The target is the bacterial ribonuclease VapC, modelled with this sequence: MIHLDTSFLIGALARGSPEDRKLREWLGASEHLGMSAIAWAEFLCGPIDKSVLKLATGIIRRRSSFAEEQAIIAARLFNESGRQRGTFVDCMIAATALSEGALIATSNVSDFRRFEPFGLKMAPC

The starting binder is a nanobody (VHH) of 115 residues: QLQLVESGGGLVQAGGSMRLSCAASRNVFSYVVGWHRQAPGKQRELVAKIFLSETDYADSVKGRFTISRDNTKNTVYLQMNSLKVEDTAVYYCAAERHLRTGYYWGQGTQVTVSS

A model of the two together, with the target as the first chain:
Amino acid sequence: MIHLDTSFLIGALARGSPEDRKLREWLGASEHLGMSAIAWAEFLCGPIDKSVLKLATGIIRRRSSFAEEQAIIAARLFNESGRQRGTFVDCMIAATALSEGALIATSNVSDFRRFEPFGLKMAPC
Amino acid sequence: QLQLVESGGGLVQAGGSMRLSCAASRNVFSYVVGWHRQAPGKQRELVAKIFLSETDYADSVKGRFTISRDNTKNTVYLQMNSLKVEDTAVYYCAAERHLRTGYYWGQGTQVTVSS
Repeated sequence: MIHLDTSFLIGALARGSPEDRKLREWLGASEHLGMSAIAWAEFLCGPIDKSVLKLATGIIRRRSSFAEEQAIIAARLFNESGRQRGTFVDCMIAATALSEGALIATSNVSDFRRFEPFGLKMAPC
Repeated sequence: QLQLVESGGGLVQAGGSMRLSCAASRNVFSYVVGWHRQAPGKQRELVAKIFLSETDYADSVKGRFTISRDNTKNTVYLQMNSLKVEDTAVYYCAAERHLRTGYYWGQGTQVTVSS
């Protein structure tokens, strides 16, 4: 399973982008694609056309819940990666991927690399 | 780190046109990218911003300025038409992650409009 963060999904909307090409490759290989409900909510807060929303909903087959298990992981990631201001949303997204053993695909690789010591794995991009 | 580099500034006569470019060190498709300007002795102000299909403009530039981007070149443009002397400022490119705080800023490019 590969979880997309919001940056990757938005990037993939640009025709011909690296994210678009990689997403098409994963769909062609029948990869299982998901997102944290947190990242999905972040995506929905953008100016998203109905047609784009329908397409994204069909491509992202799993939108994973954020419950107490993920909250505990997210807090641990935040506290143990230095409590950096403005990183908690990424902690929640990473925690959801970790709780499901998923790889993370992001356009902000450096922002998620801080979680690799805690077992987060990056999708090949 | 995201880096932004502005170019295209210079001297132009009033009524003229100019295009500014903001080259990003990586893709900024998921960023809110904007142009800001600071005239001497004034506060920096937002001129235009772009996110996905949405653009927004300061009232003072509506109808004269157009923001656009080329995702294949990681570049955002500001087309400035019908330039006025009051458009004279240092123009800065800025990017911010959607729903996040904290801007990445370029170093700025000078635009001078002569009468």

The site is built from helices and adjoining loops of the target. It includes a nonpolar surface formed by Ile10, Leu13, Ala14 and Pro47, the acidic residues Glu19, Glu42, Asp90 and Asp111, and a polar loop bearing Ser107 and Asn108. In the starting design, the binder's CDR1 loop meets the Ile10 helix, Glu19 and the polar loop. CDR2 lies against target Pro47, and CDR3 carries Arg97 and Arg100, which between them form salt bridges with target Glu42, Asp90 and Asp111.

Residues are numbered sequentially along each chain, without an antibody numbering scheme. All structures and effects described here are computed rather than measured, with each effect resting on a model's assessment of the predicted interface. Each trial makes one substitution in the parent, the best design up to that point, and is judged against it.

Trial 1 makes the substitution Phe29Met in CDR1, and predicted affinity rises sharply. The phenylalanine rests on target Ala14, whereas methionine reaches Ile10 and Leu13 as well. Nearby, binder Asn27 gains a hydrogen bond to the backbone of target Gly11 and packs against Glu19. A flexible, unbranched side chain probably follows this nonpolar surface better than a rigid ring does, letting the loop settle against the helix. Met29 is carried forward.

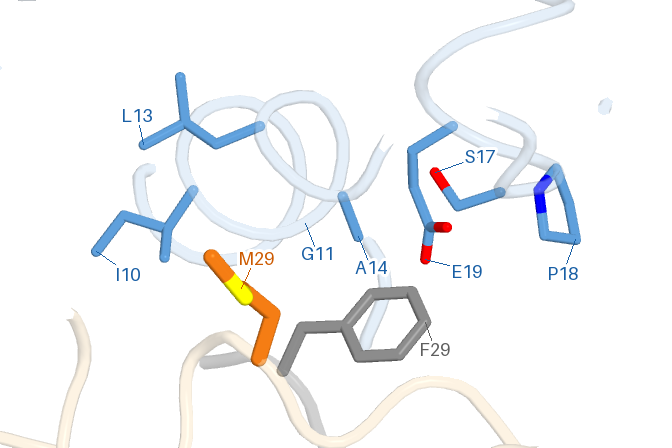
Phe29Met is shown with the old side chain in gray, the new one in orange, and target residues including Ile10, Leu13 and Ala14 in blue. Each close-up shows one of several predicted models, with close polar atoms joined by dashes; the text follows the consensus of the predictions, so the two can differ.

Trial 2, Asn27Ile in CDR1, gives a much poorer predicted binder. The asparagine amide hydrogen-bonds to both the target's Gly11 backbone and Glu19. An isoleucine side chain can form neither bond, and it only grazes target Ala14, Ser17 and Glu19. This part of the site appears to offer too little nonpolar contact to make up for the lost bonds, and the parent keeps Asn27.

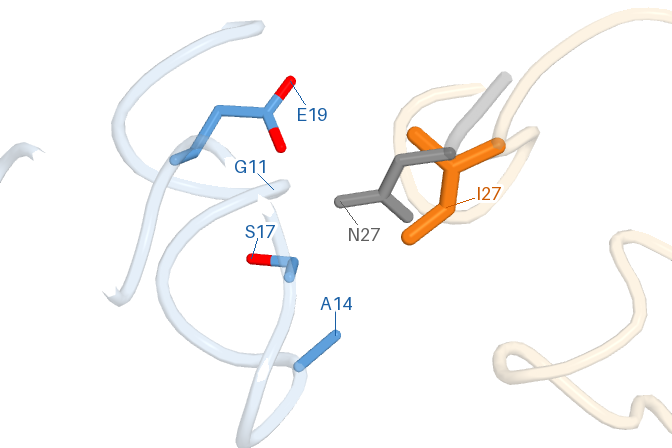
Asn27Ile is shown beside target Gly11, Ala14, Ser17 and Glu19.

In trial 3, Tyr31Val in CDR1 is predicted to be strongly deleterious. Tyrosine forms a hydrogen bond with target Asn108 in the parent, while the valine variant cannot be placed reliably on the target. Valine lacks both the reach and the hydroxyl of tyrosine, and the ring may also support the loop, but these contributions cannot be separated here. Tyr31 is retained.

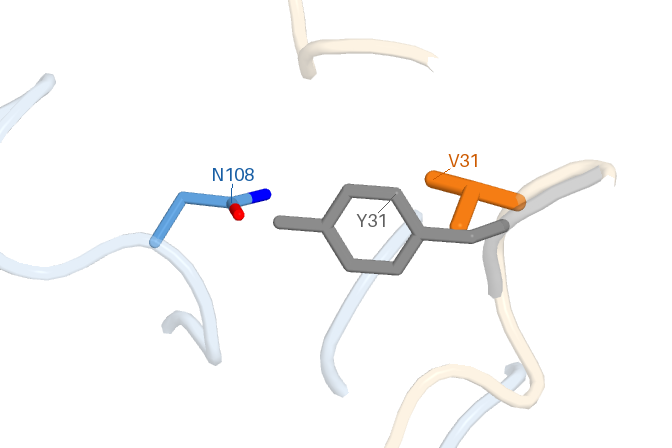
Tyr31Val is superimposed on the parent's pose next to target Asn108.

Trial 4 introduces Leu52Gly in CDR2, and predicted affinity falls steeply. Leucine lies against target Pro47, whereas glycine makes only a marginal contact with Ile10, and the binder shifts on the site. New contacts appear, including a salt bridge from binder Arg26 to target Asp111, but Arg26 loses its hydrogen bond to the target's Ser107 backbone and binder Asn27 loses its bonds to Gly11 and Glu19. The side chain at position 52 may therefore help hold the whole binder in register. The substitution is discarded.

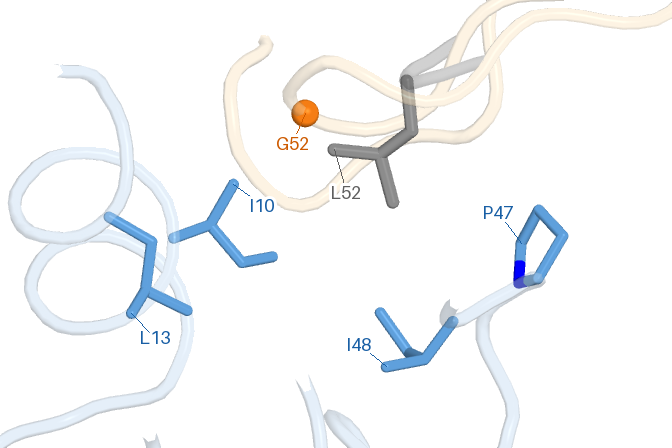
Leu52Gly is shown with target Ile10, Leu13, Pro47 and Ile48.

With Arg100Lys in CDR3, trial 5, predicted affinity is much lower. Arginine forms salt bridges with target Glu42 and Asp90 and leans on Val89; with lysine, the model finds no dependable binding arrangement. Because both residues are positive, charge alone seems insufficient. The broad, planar guanidinium group can probably span the two carboxylates in a way that a single amino group cannot. Arg100 stays.

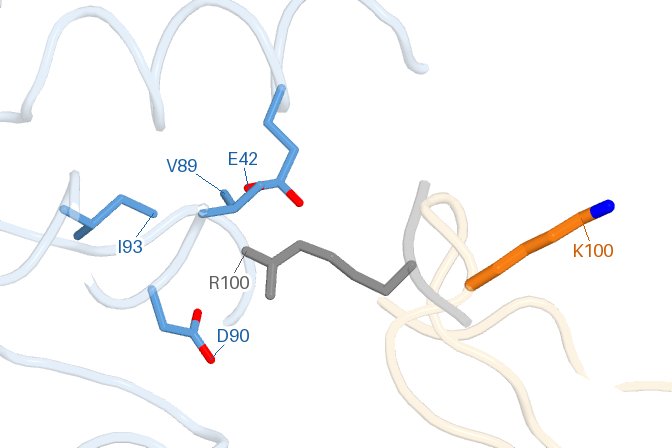
Arg100Lys is overlaid on the parent's pose among target Glu42, Val89, Asp90 and Ile93.

Trial 6 tests Asn27Arg, and predicted affinity decreases. Arginine remains packed against target Glu19 and forms a salt bridge with it, but the hydrogen bond to the Gly11 backbone disappears, as does the contact between binder framework residue Asn71 and target Ala14. The ion pair may explain why arginine costs less than isoleucine does, yet the compact amide appears to fit better than either. The parent is unchanged.

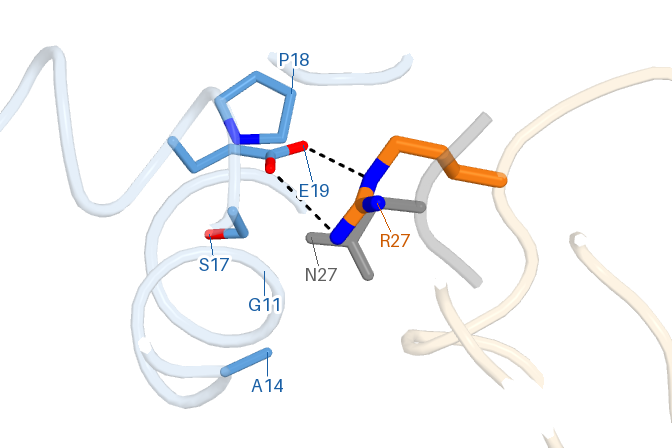
Asn27Arg is shown near target Gly11, Ala14, Ser17, Pro18 and Glu19.

Trial 7, Gly102Arg in CDR3, yields a better predicted binder. Glycine has no consistent contact with the target, and arginine just reaches target Asp111, while binder Asn27 loses its packing against target Glu19. So light a contact does not fully explain the gain, although an added positive charge near the acidic part of the site is plausibly favorable. Arg102 joins Met29 in the parent.

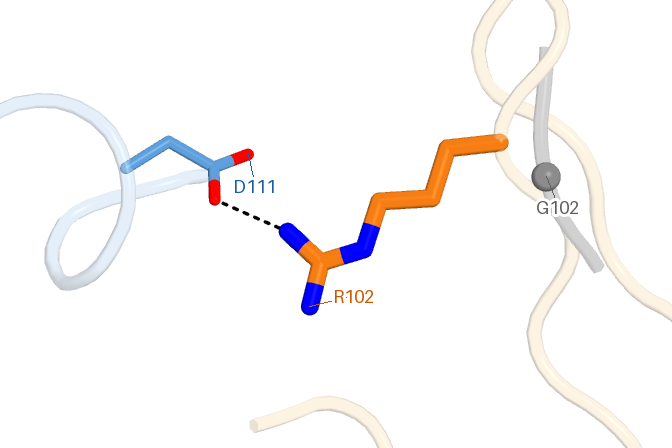
Gly102Arg is shown with target Asp111.

In trial 8, Leu99Val in CDR3 lowers predicted affinity by a large margin. Both side chains touch target Glu42 and Cys45, so the visible differences lie elsewhere. Binder Asn27 loses its hydrogen bonds to target Gly11 and Glu19, binder Arg26 trades target Ser107 for Ser110 and Asp111, and binder His98 gains a bond to the target's Cys45 backbone. The shorter, beta-branched valine may keep its partners only through an adjustment that disturbs CDR1. Leu99 is kept.

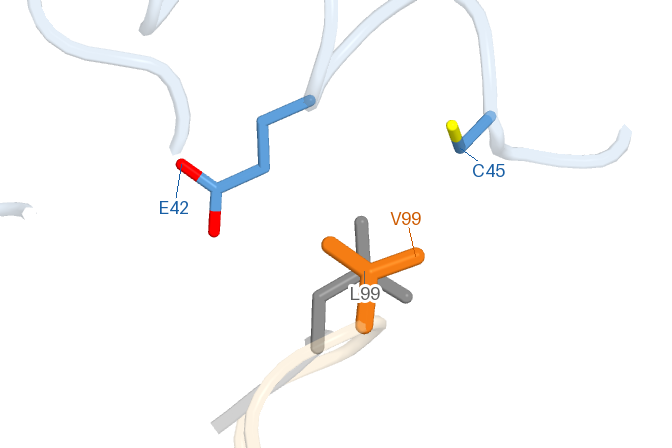
Leu99Val is shown against target Glu42 and Cys45.

Trial 9 makes the substitution Leu52Ile, which is predicted to be beneficial. Isoleucine preserves the contact with target Pro47 and adds one with Ile10, and binder Asn27 again packs against target Glu19. The two side chains are the same size, which suggests that shape is responsible: branching nearer the backbone seems to suit the space between these nonpolar target residues. The parent now carries Met29, Ile52 and Arg102.

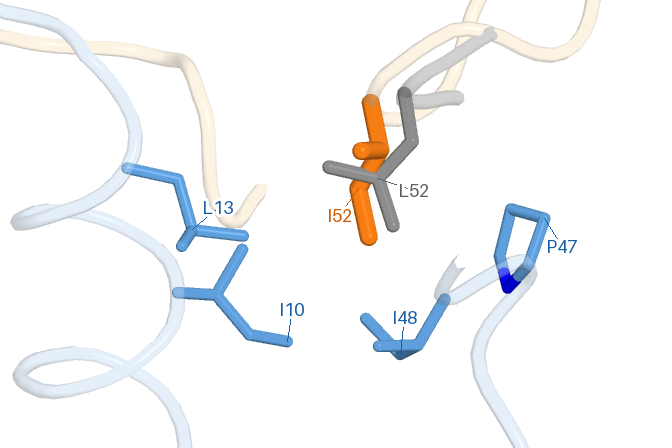
Leu52Ile is shown among target Ile10, Leu13, Pro47 and Ile48.

Trial 10 introduces Ser30Met in CDR1, and predicted affinity decreases greatly. The small serine sits against target Ser7 and Ile10, whereas the placement of the methionine variant is too uncertain for contacts to be assigned. Crowding is a likely cause. Although methionine suits the neighboring position 29, position 30 seems to lie too close to the helix for a long side chain, and it remains serine.

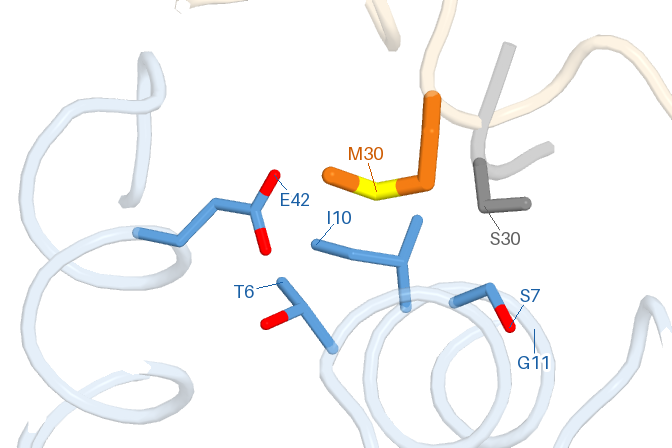
Ser30Met is shown with target Thr6, Ser7, Ile10, Gly11 and Glu42.

Trial 11 repeats Asn27Ile on the current parent, and predicted affinity is again far lower. The hydrogen bonds to target Gly11 and Glu19 give way to glancing contacts with Ala14, Ser17 and Glu19, as in trial 2. The preference for asparagine thus persists after the changes in CDR2 and CDR3, and Asn27 stays.

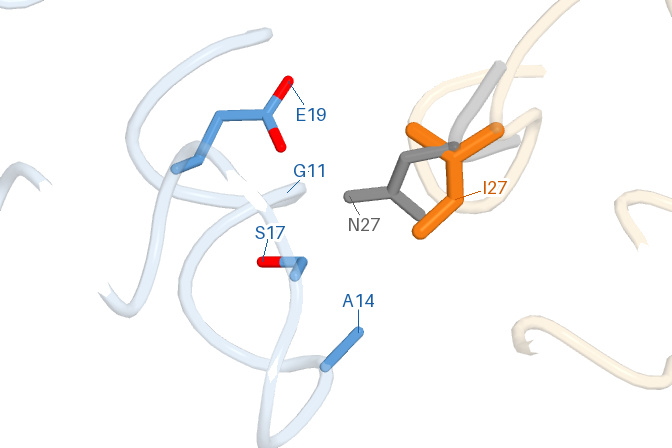
Asn27Ile is shown in the vicinity of target Gly11, Ala14, Ser17 and Glu19.

In trial 12, His98Ala in CDR3 produces a much poorer predicted binder. Histidine hydrogen-bonds to the backbone of target Glu42 and rests against Cys45, while the alanine variant has no well-defined position on the target. Alanine removes the ring's bulk and its polar atoms together, so this trial alone cannot say which matters more. His98 is retained.

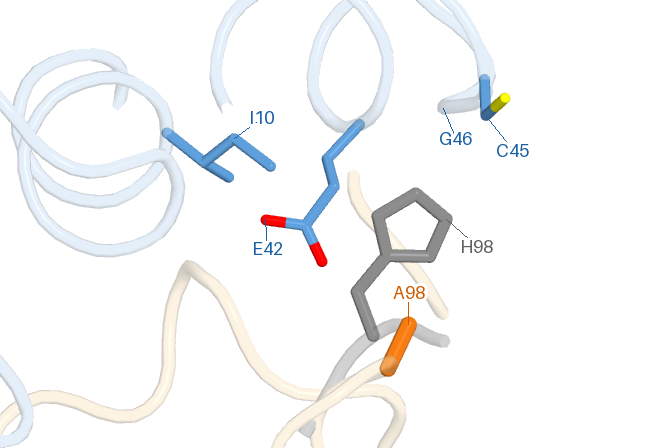
His98Ala is superimposed on the parent's pose beside target Ile10, Glu42, Cys45 and Gly46.

Trial 13, Glu54Ser in CDR2, is predicted to be strongly deleterious. Serine contacts target Pro47 just as glutamate does, so the local contacts do not explain the result. In CDR1, binder Asn27 loses its bond to the target's Gly11 backbone and its packing against Glu19. Removing the carboxylate may act indirectly on loop shape or binder orientation. The parent keeps Glu54.

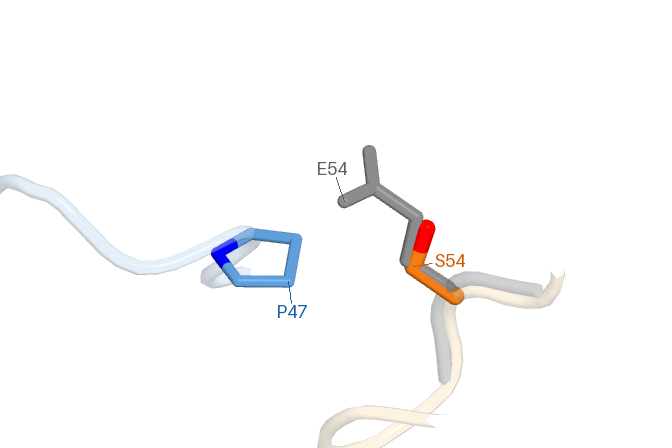
Glu54Ser is shown next to target Pro47.

Trial 14 tests Ile52Arg, and predicted affinity falls sharply. Arginine keeps the contact with target Pro47 and reaches Phe43, touching it and hydrogen-bonding to its backbone, but it gives up Ile10. Binder Met29 also loses contact with target Ile10, and binder Asn27 loses its Gly11 bond and Glu19 packing. The long, charged side chain appears to disrupt the nonpolar cluster around Ile10 at a cost that new hydrogen bonds do not repay. Ile52 stays.

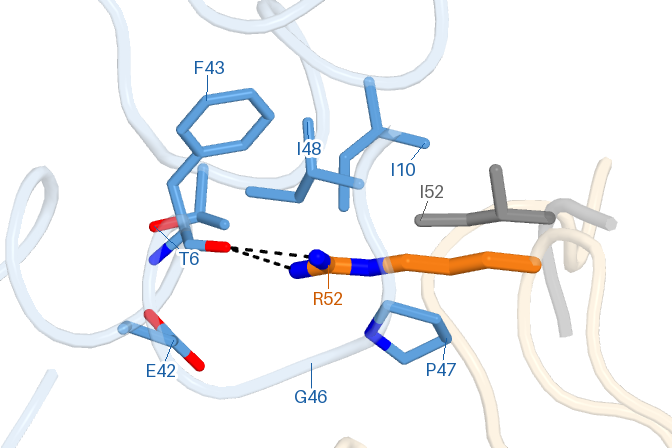
Ile52Arg is shown with target residues including Ile10, Glu42, Phe43 and Pro47.

In trial 15, His98Phe is predicted to be neutral. Phenylalanine forfeits the hydrogen bond to the target's Glu42 backbone but lies against both Cys45 and Gly46. Taken with the alanine result, this suggests that a ring filling the space matters more than that particular bond, or that the extra packing offsets its loss. With no clear gain, the parent keeps histidine.

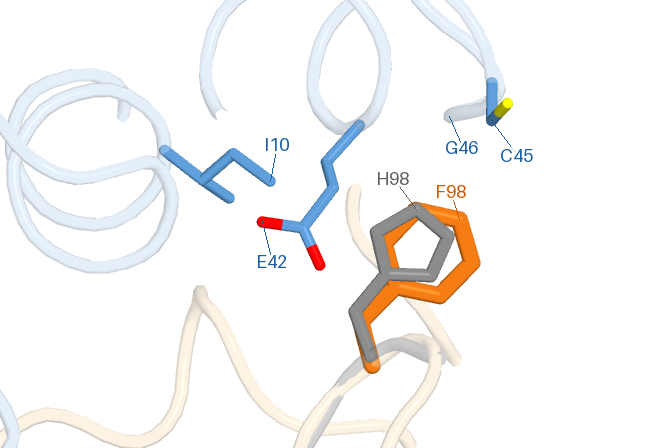
His98Phe is shown beside target Ile10, Glu42, Cys45 and Gly46.

Trial 16 introduces Glu54Asp, and predicted affinity is essentially unchanged. Aspartate touches target Pro47, as glutamate and serine do. Since the two acids perform alike and serine does much worse, the negative charge seems more important than side-chain length, although no salt bridge to the target accounts for this. Glu54 remains.

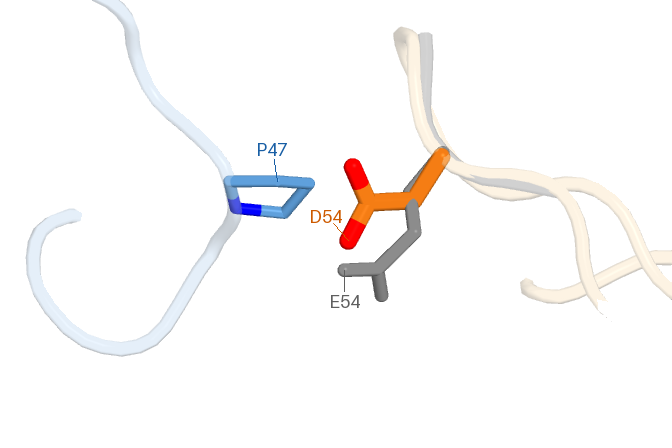
Glu54Asp is shown next to target Pro47.

The best design overall is the one from trial 9, which combines Phe29Met, Leu52Ile and Gly102Arg. It is a far better predicted binder than the starting nanobody, and its interface is modelled with confidence. In this model, binder Arg102 forms a salt bridge with target Asp111, which it only brushes when first introduced.

Its sequence is: QLQLVESGGGLVQAGGSMRLSCAASRNVMSYVVGWHRQAPGKQRELVAKIFISETDYADSVKGRFTISRDNTKNTVYLQMNSLKVEDTAVYYCAAERHLRTRYYWGQGTQVTVSS

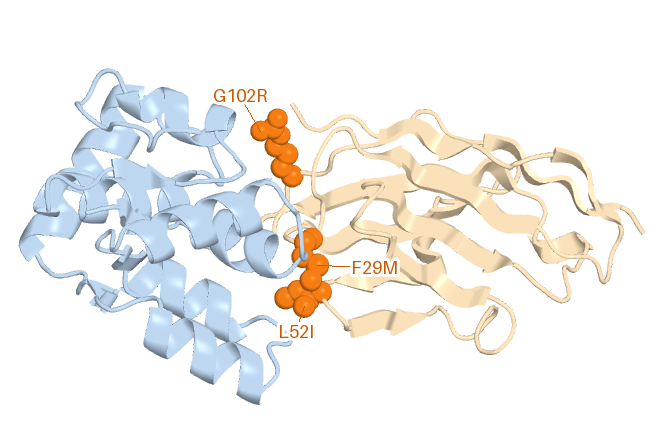
The whole final complex is shown with the target in pale blue, the binder in pale orange, and the substituted side chains Met29, Ile52 and Arg102 as orange spheres.

The predictions favor a binder that meets the target's acidic patch with arginines and its nonpolar surface with closely fitted aliphatic side chains. In CDR3, Arg100 spans target Glu42 and Asp90, while Arg97, which is not varied here, spans Asp90 and Asp111, and Arg102 adds further positive charge at Asp111. Beside them, binder position 98 favors a ring, either histidine or phenylalanine, and position 99 favors leucine over valine. The target surface formed by Ile10, Leu13, Ala14 and Pro47 is best covered by a flexible methionine at binder position 29 and an isoleucine at 52, alongside the unvaried Phe51. The binder's polar residues complete the fit, with Asn27 bonding to target Gly11 and Glu19, Tyr31 reaching target Asn108, a small serine at 30 and an acid at 54.

The predictions disfavor isoleucine or arginine at binder position 27, added bulk at 30, glycine or arginine at 52, loss of the ring at 31 or 98, and loss of the charge at 54. Even the conservative substitutions Arg100Lys and Leu99Val carry large predicted costs. Several deleterious changes in CDR2 and CDR3 also coincide with lost contacts at Asn27, so the favored designs are those that improve local fit while keeping CDR1 seated against the target.